The binder covers a mostly helical surface of a DUF4250 domain-containing protein from a Bacteroidales bacterium, where hydrophobic side chains and short loop segments lie alongside several charged residues.

Target sequence: MKTKDDAYAAFERLMNEKEIFRDETLSFEDICAEAGADPEELEKRLIAELGYRGEELVSAYRRIEKVP

The starting binder is an antibody Fv: VH: EVQLVESGGGLVQPGGSLRLSCAASGFTIRFQYLHWVRQAPGKGLEWVAYIFPKIGLTYYADSVKGRFTISADTSKNTAYLQMNSLRAEDTAVYYCARNADTYSGHYFAYWGQGTLVTVSS VL: DIQMTQSPSSLSASVGDRVTITCRASQSIDDNLAWYQQKPGKAPKLLIYSASTLQSGVPSRFSGSRSGTDFTLTISSLQPEDFATYYCQQYFIMPLTFGQGTKVEIK

Here is the predicted structure of the unmutated complex.
């Protein structure tokens, strides 16, 4: 079993499966709240695991979806 | 059956360029992390870069940042490593590798056979 | 960056011997440690992930353990097909890093 915590896994599924990033009214902090995650702690994990800050990652998801 | 097949290695002069390919089969690359890992002759393994093709997310080792570009073409189910400004220390067998699963963490259950890049005058 | 230090660099052992290889992380990585086996001219093969979980298809003579930042790969009874170089790899913090390798030679 993977050692990621529940909040981090919930965030990943919201982004990849529910595609919560499509609601452009939601900030990184809003998405963290939906995942049940503390934004500061989740951002530390994202930087560690992927090398990206929270807002940078959300922006990356949104840029790809805006290319026709 | 998951397979990764690298190609594009060869002999190149310092300062030159080369593009490696990693052709994937048995899975769709869009939702998987793909990595390049290299091994200099007689030396250990060194991680180079990853891509998550769904969103084009990439990250690079400091030793190659600014010189190498990892990319993917999901329609061809293929990832690439564009290597520019090559140096002698870039000489290595380059492996393409995939995470065990999208959410598993970055350890590699699948590897290609490798392609040799030699950077020499 | 997290440095992974393996020891020994090489060892010689006889068929049937118990072999132990250690890998030390320069900081905490929890259980985010994998072990690979590599034979000459071949790609690495995943043996263990999450410090102690055996990959499917890997013989049960291979096992992994953790004590703090010290990780151990054990081969309980060395077989002729186990001569290879073994690498540890942390996957806790980017960039991903490997130990320098341990070459196991069969007498």
């Amino acid at each position: 079993m993977k050692t990621k915590d529940d909040a981090y896994a919930a965030f990943e599924r919201l982004m990849n499966e529910k595609e919560i990033f499509r609601d452009e009214t939601l900030s990184f902090e809003d998405i963290c709240a939906e995942a049940g995650a503390d934004p500061e702690e989740l951002e530390k994990r994202l930087i560690a695991e992927l090398g990206y800050r929270g807002e940078e990652l959300v922006s990356a998801y949104r840029r790809i979806e805006k290319v026709p | 059956e998951v397979q990764l097949v690298e190609s594009g290695g060869g002999l190149v002069q310092p300062g030159g360029s080369l593009r490696l390919s990693c052709a994937a089969s048995g899975f769709t690359i869009r939702f998987q992390y793909l990595h390049w890992v290299r091994q200099a002759p007689g030396k250990g393994l060194e991680w180079v870069a990853y891509i998550f093709p769904k969103i084009g997310l990439t990250y690079y080792a400091d030793s190659v940042k600014g010189r190498f570009t990892i990319s993917a073409d999901t329609s061809k189910n293929t990832a690439y490593l564009q290597m520019n400004s090559l140096r002698a220390e870039d000489t290595a067998v380059y492996y393409c590798a995939r995470n065990a699963d999208t959410y598993s963490g970055h350890y590699f259950a699948y590897w290609g056979q490798g392609t040799l890049v030699t950077v020499s005058s | 960056d997290i440095q992974m230090t393996q020891s020994p660099s090489s060892l010689s052992a006889s068929v049937g011997d118990r072999v132990t290889i250690t890998c030390r992380a320069s900081q905490s990585i929890d259980d985010n440690l994998a072990w690979y086996q590599q034979k000459p001219g071949k790609a690495p093969k995943l043996l263990i992930y999450s410090a102690s979980t055996l990959q499917s298809g890997v013989p049960s003579r291979f096992s992994g353990s953790r004590s703090g930042t010290d990780f151990t790969l054990t081969i309980s009874s060395l077989q002729p097909e186990d001569f290879a170089t073994y690498y540890c790899q942390q996957y806790f913090i980017m960039p991903l890093t490997f130990g320098q390798g341990t070459k196991v030679e069969i007498k």

Residues marked heavy or light belong to the binder and are numbered sequentially along each chain. All structures and binding changes here come from computation, and none is measured. Each design applies its swaps to the working design, the best one so far.

Design 1. Could you help me understand how heavy F52Y + heavy L57R affects recognition of the target?

Result: Predicted recognition suffers greatly. In the starting binder, heavy F52 rests against target N16, and heavy L57 against target Y52 and L57. The variant cannot be placed reliably, so its contacts are unknown. A charged arginine may suit that hydrophobic patch poorly, but either swap could be responsible.

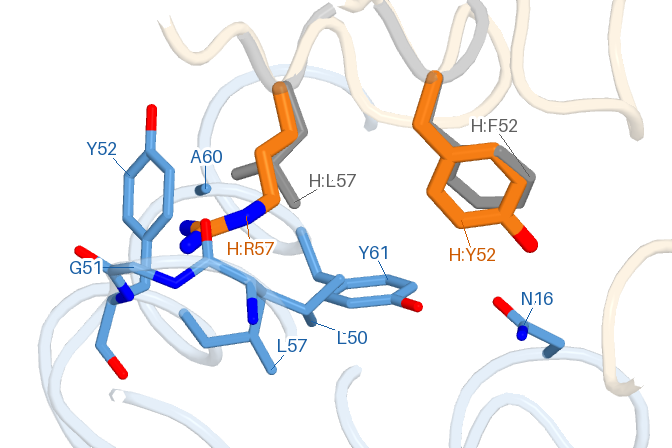
Heavy L57R and F52Y are overlaid on the earlier pose near target N16, Y52 and L57, with old side chains gray, new ones orange and target residues blue. The close-ups each come from a single predicted structure, whose polar contacts are dashed; the text goes by what most predictions agree on, which may be fewer bonds.

Design 2. Does heavy H106V + light F92D bring stronger binding than the working design?

Result: No, modelled binding weakens. Heavy H106 hydrogen-bonds to the backbone of target E49, which a valine side chain cannot do. Light F92 lies against target R45 and forms a backbone hydrogen bond with it, whereas aspartate only grazes target A48 and E49. A new hydrogen bond from heavy Y33 to target E12 apparently fails to compensate.

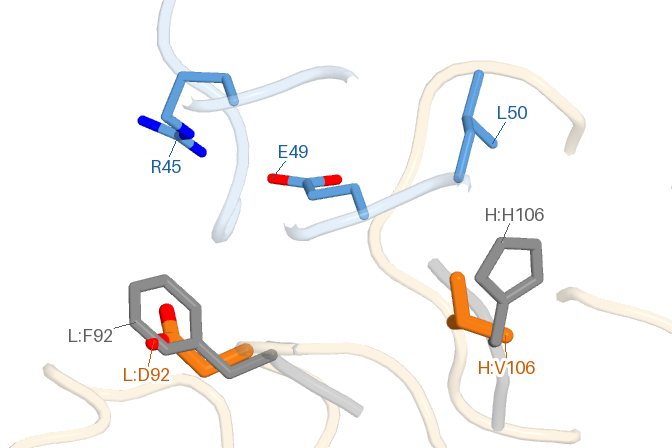
Light F92D and heavy H106V are shown with target R45, E49 and L50.

Design 3. How would you summarise the binding consequence of heavy T58V + heavy Y103Q?

Result: Sharply reduced binding is predicted. Heavy position 58 keeps its backbone hydrogen bond to target Y52. Heavy Y103, however, contacts target K2, E12 and R13, with a backbone hydrogen bond to K2, while glutamine merely brushes target A9 and E12. Heavy F52 also leaves target N16, and heavy K54 loses its salt bridge to target E19. Removing the broad aromatic ring seems the likelier cause.

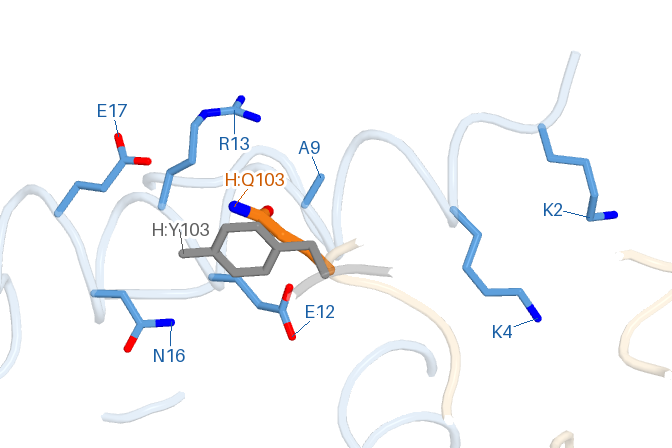
Heavy Y103Q is shown with target K2, A9, E12 and R13.

Design 4. Does heavy K54P + heavy H106R sacrifice binding strength?

Result: Yes, computed strength falls. Proline cannot replace the salt bridge from heavy K54 to target E19 and only skims target V67. Heavy R106 exchanges histidine's hydrogen bond for glancing contacts with target Y8, E12, E49 and L50. Both losses may contribute.

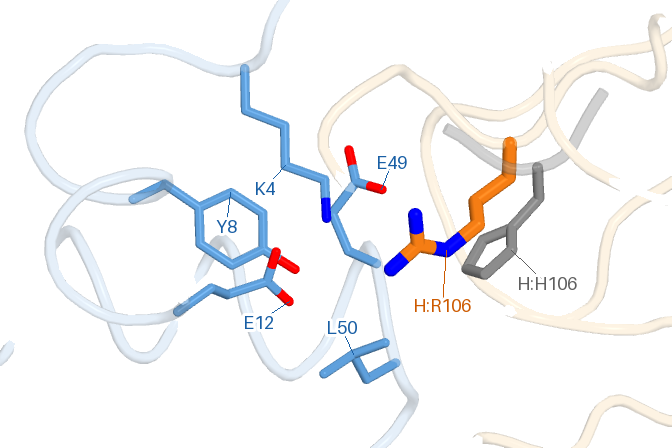
Heavy H106R appears beside target Y8, E12, E49 and L50.

Design 5. What does heavy K54P + heavy S104D do to recognition of the target?

Result: Recognition is predicted to suffer badly. The salt bridge to target E19 disappears again, with proline scarcely reaching target I64. Heavy position 104 has only marginal contact with target K2, as serine or aspartate. Proline may also strain its loop, though the contacts do not explain the larger drop.

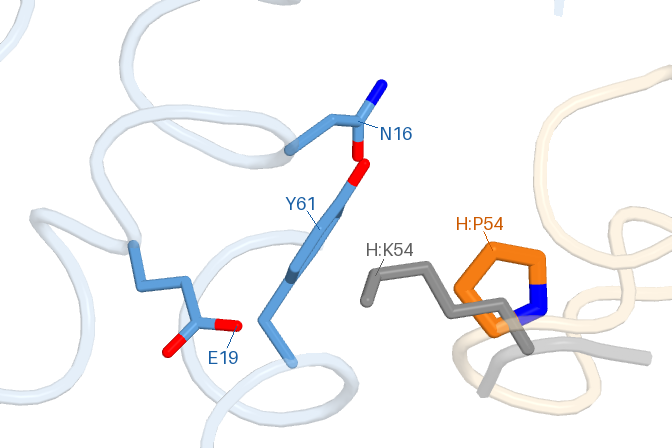
Heavy K54P is drawn with target N16, E19 and Y61.

Design 6. Does heavy Y59H + light N32K bind more strongly than the working design?

Result: No, predicted binding weakens. Heavy Y59 lies against target G51, but the smaller histidine only grazes target L50 and G51, and light M94 loses its packing against target L50. Light K32 gains a salt bridge to target D5 where asparagine has no stable contact, which seems insufficient to offset the lost packing.

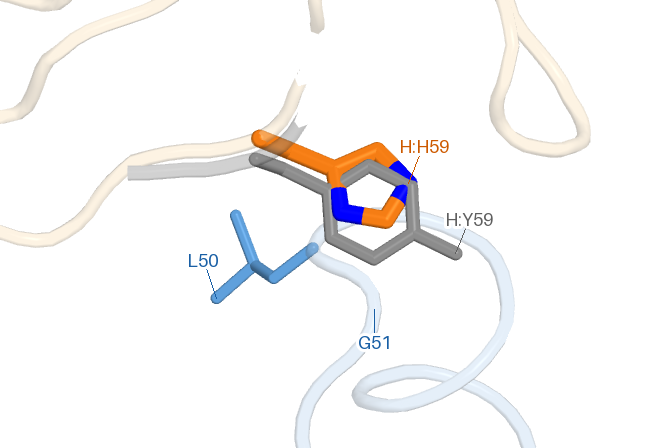
Heavy Y59H is shown beside target L50 and G51.

Design 7. Can you sum up the effect of heavy Y59V + light I93M on binding?

Result: Computed binding is reduced. Valine contacts target Y52 instead of G51, while methionine keeps isoleucine's contact with target A48. The cost may lie elsewhere, since heavy F52 parts from target N16 and light M94 from target L50.

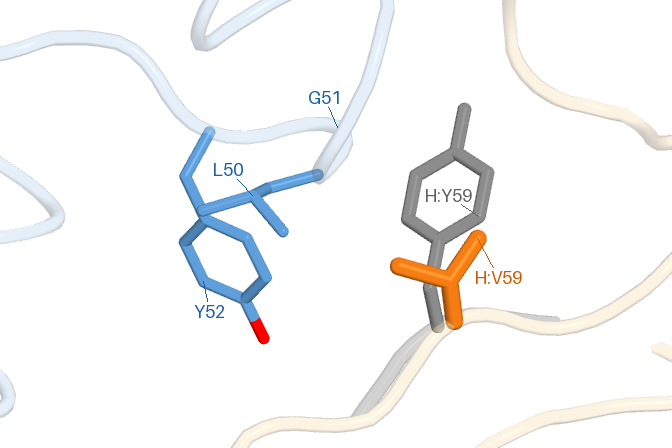
Heavy Y59V appears with target L50, G51 and Y52.

Design 8. Does heavy Y103D + light F92Y give up binding strength?

Result: Yes, a great deal of predicted strength is lost. Aspartate keeps none of heavy Y103's contacts with target K2, E12 and R13, and nearby target E12 and E17 may repel it. Light Y92 adds only a hydroxyl, yet loses the hold on target R45 and just brushes target A48.

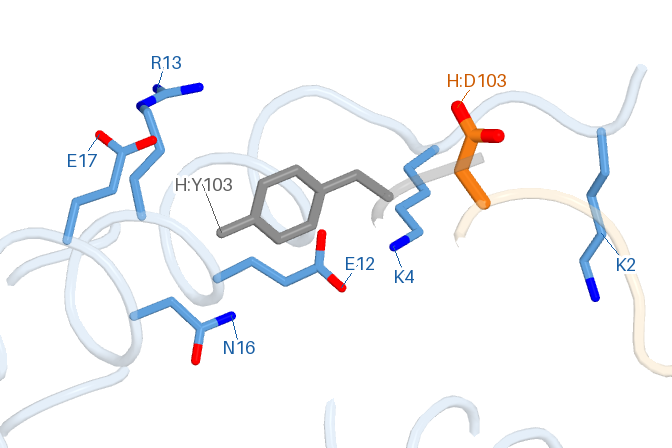
Heavy Y103D is drawn with target K2, E12, R13 and E17.

Design 9. I wonder how heavy I55V + light I93E affects recognition of the target?

Result: Predicted recognition improves, and both swaps enter the working design. Valine, one carbon smaller than isoleucine, stays against target A60 and Y61 but gives up target I64. Light E93 retains the contact with target A48, and its negative charge may suit nearby target R45, although no salt bridge appears. The contacts do not clearly explain the gain, and neither swap can take sole credit.

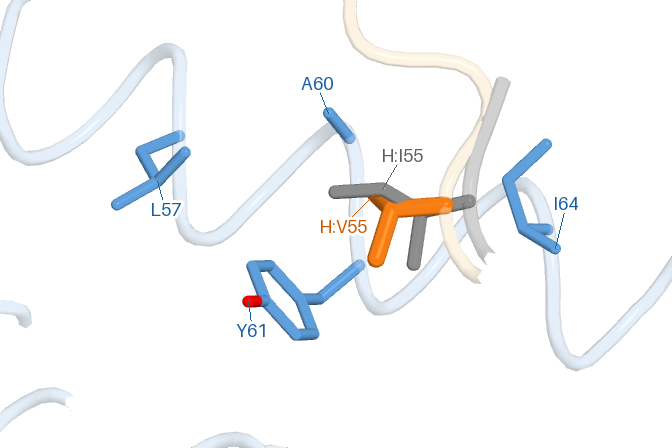
Heavy I55V is shown with target A60, Y61 and I64.

Design 10. Does light F92P + light E93G bring stronger binding than the new working design?

Result: No, binding is expected to weaken. Proline trades phenylalanine's contacts with target R45 for a hydrogen bond between its backbone and that of target E49. Glycine, lacking a side chain, hardly reaches target A48. Heavy V55 shifts from target A60 to E65, and added packing against target E19 and G51 apparently cannot make up the difference.

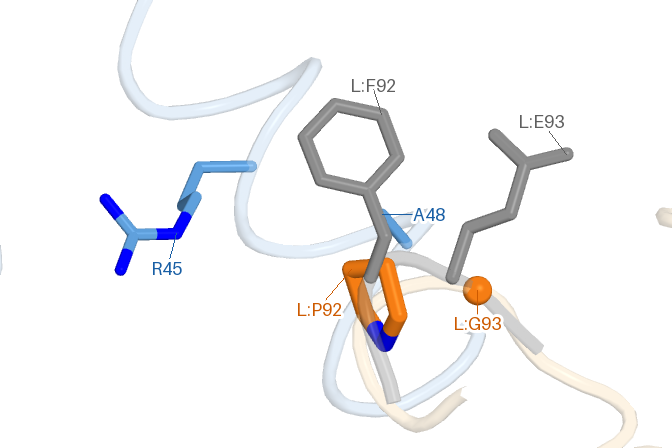
Light F92P and E93G appear beside target R45 and A48.

Design 11. What, in brief, is the binding consequence of heavy Y103R + light F92W?

Result: Modelled binding is greatly reduced. In the working design, heavy Y103 now lies against target E12, R13 and E17 and hydrogen-bonds to E17. Arginine offers only a salt bridge to target E17, while the bulky light W92 loses target R45 and skims A48. The binder shifts, separating heavy F31 from target N16 and heavy V55 from target A60. Charge pairing appears a poor substitute for ring packing here.

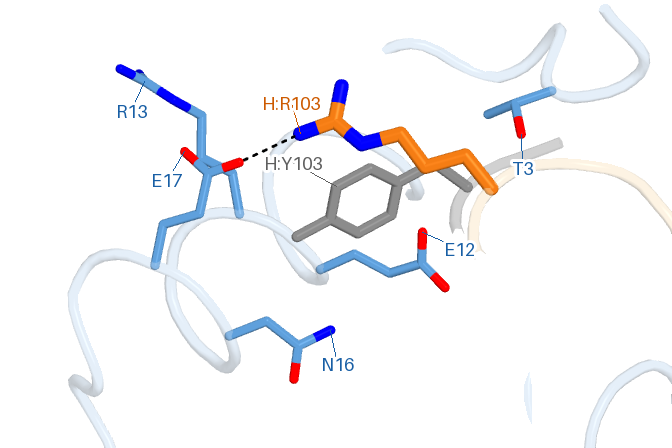
Heavy Y103R is shown with target E12, R13 and E17.

Design 12. Does heavy V55L + light M94I cost binding strength?

Result: Yes, predicted strength drops. Leucine adds target I64 to valine's contacts, and light I94 adds packing against target E49 and L50 while keeping the backbone bond to target A48. However, heavy F52 loses target N16, and the salt bridge from heavy K54 to target E19 breaks. The larger leucine may displace these neighbours in its loop.

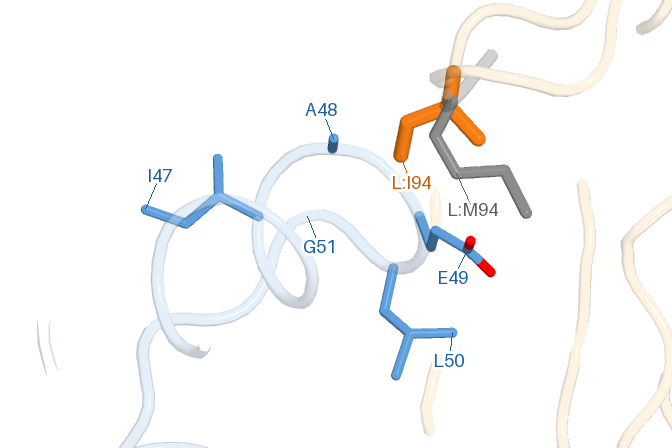
Light M94I is drawn with target A48, E49 and L50.

Design 13. Could you explain how heavy Y33L + heavy V55I affects recognition?

Result: Computed recognition suffers severely. Heavy Y33 presses against target L50, which the shorter leucine scarcely reaches. Restoring heavy I55 keeps target Y61 but exchanges target A60 for I64. Heavy F31 loses target N16, although light M94 gains target E49. Thinner cover over target L50 plausibly contributes, but its share is unknown.

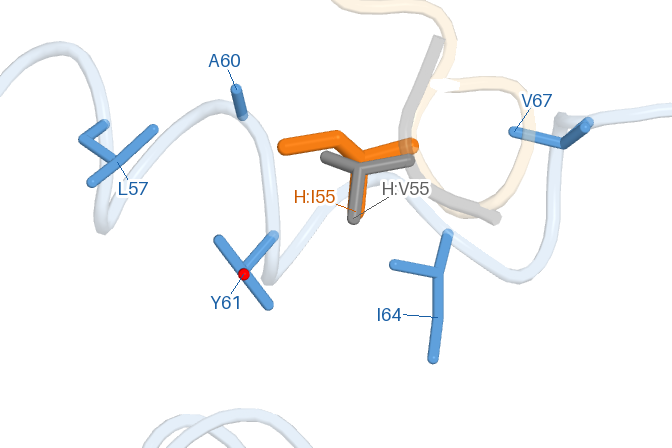
Heavy V55I appears with target A60, Y61 and I64.

Design 14. Does heavy Y50D + light Y91R strengthen binding over the working design?

Result: No, predicted binding is far weaker. Heavy Y50 both contacts target L50 and hydrogen-bonds to its backbone, whereas light Y91 only grazes target E49. No dependable arrangement emerges for the variant. Placing a short, charged aspartate beside the target's leucine is one likely problem.

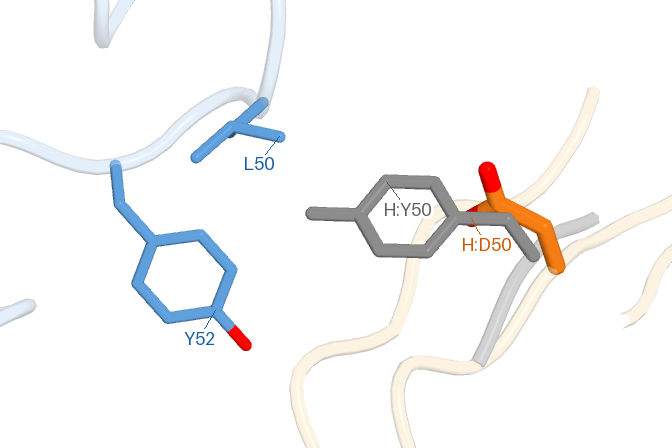
Heavy Y50D is shown beside target L50 and Y52.

Design 15. How would you summarise binding after heavy L57F + light M94K?

Result: Much reduced binding is expected. Heavy L57 fits against target Y52 and L57, and the backbone of light M94 bonds to that of target A48. The variant's placement is too uncertain to assign contacts. Phenylalanine may fit the patch less well than leucine, and lysine may bring unwelcome charge near target L50.

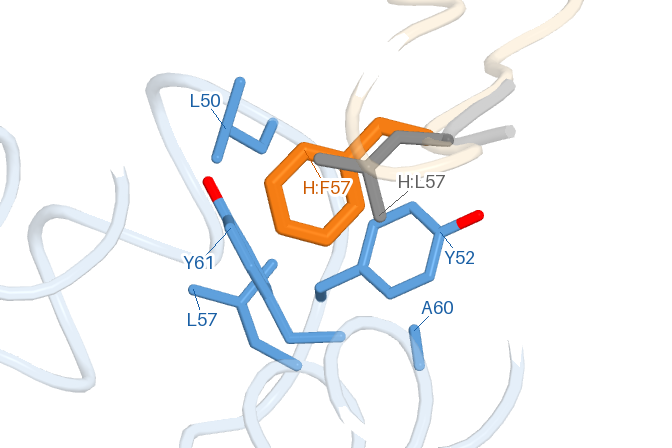
Heavy L57F is overlaid on the earlier pose near target Y52, L57 and Y61.

Design 16. Does heavy Y59T + light M94I sacrifice binding strength?

Result: No, predicted strength improves, and both swaps join the working design. Threonine replaces tyrosine's packing against target G51 with a hydrogen bond to the backbone of target L50. Light I94 keeps the backbone bond to target A48 and adds hydrophobic contact with target L50, although heavy H106 loses its bond to target E49. Light M94I also occurs in the less favoured design 12, so the accompanying swap seems to matter.

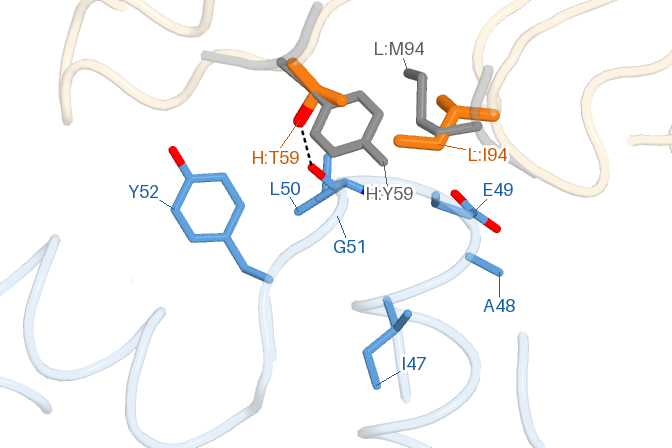
Light M94I and heavy Y59T are drawn with target A48, L50 and G51.

Design 17. What happens to recognition with heavy P53Y + heavy H106R?

Result: Modelled recognition suffers greatly. Heavy P53 has no stable target contact, and heavy H106 now only brushes target E49 and L50, yet the variant has no reliable placement. Lost contacts explain little. Proline may shape its loop, or the larger replacements may not fit.

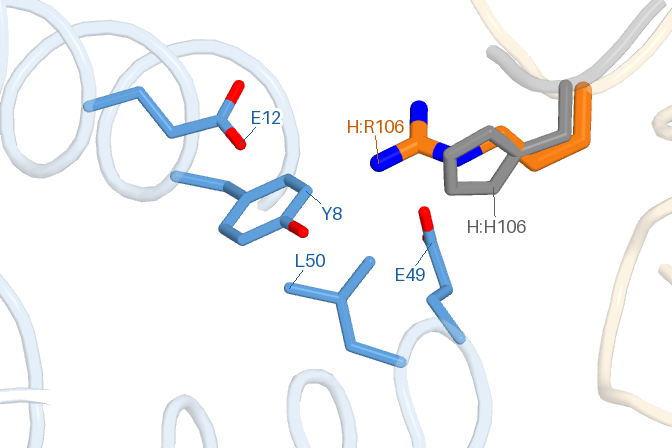
Heavy H106R is shown with target Y8, E12, E49 and L50.

Design 18. Does heavy F52L + light E93D bring stronger binding than the working design?

Result: No, computed binding weakens sharply. Leucine loses heavy F52's contact with target N16. Light D93 stays against target A48 and gains a salt bridge to target R45, while heavy K54 gains a hydrogen bond to the backbone of target N16. The missing ring may outweigh both polar gains.

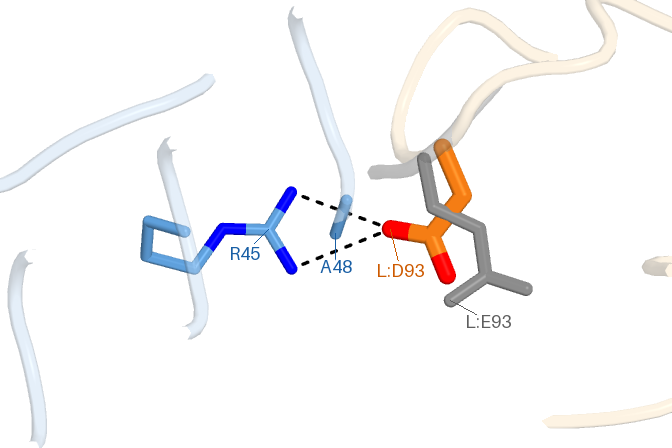
Light E93D appears beside target R45 and A48.

The best overall is design 16, which carries heavy I55V + heavy Y59T + light I93E + light M94I. It is predicted to bind far better than the start, with a confidently modelled interface.

Final sequence: VH: EVQLVESGGGLVQPGGSLRLSCAASGFTIRFQYLHWVRQAPGKGLEWVAYIFPKVGLTTYADSVKGRFTISADTSKNTAYLQMNSLRAEDTAVYYCARNADTYSGHYFAYWGQGTLVTVSS VL: DIQMTQSPSSLSASVGDRVTITCRASQSIDDNLAWYQQKPGKAPKLLIYSASTLQSGVPSRFSGSRSGTDFTLTISSLQPEDFATYYCQQYFEIPLTFGQGTKVEIK

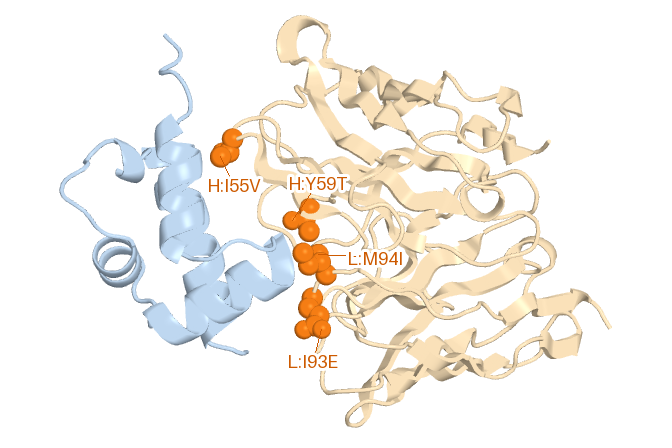
The final complex shows the target in pale blue, the binder in pale orange and side chains that differ from the start as orange spheres.

The predictions favour a binder that surrounds target L50. Heavy Y33 and Y50 supply aromatic rings, light I94 adds hydrophobic packing, and the hydroxyl-bearing heavy Y50 and T59 bond to the target backbone. Alongside, light F92 holds target R45, and light E93 and I94 engage target A48.

Elsewhere, they favour compact aliphatic residues, with heavy V55 against target A60 and Y61 and heavy L57 against target Y52 and L57. They also favour rings at heavy F52, against target N16, and heavy Y103, across target E12, R13 and E17, plus a positive heavy K54 opposite target E19.

Because swaps come in pairs, these preferences remain inferences. The predictions argue against adding charge at heavy 50, 57 or 103, putting proline at heavy 54 or arginine at heavy 106, and replacing light F92, even with another aromatic residue. Every design that gains a salt bridge while giving up aromatic packing is predicted to bind less well.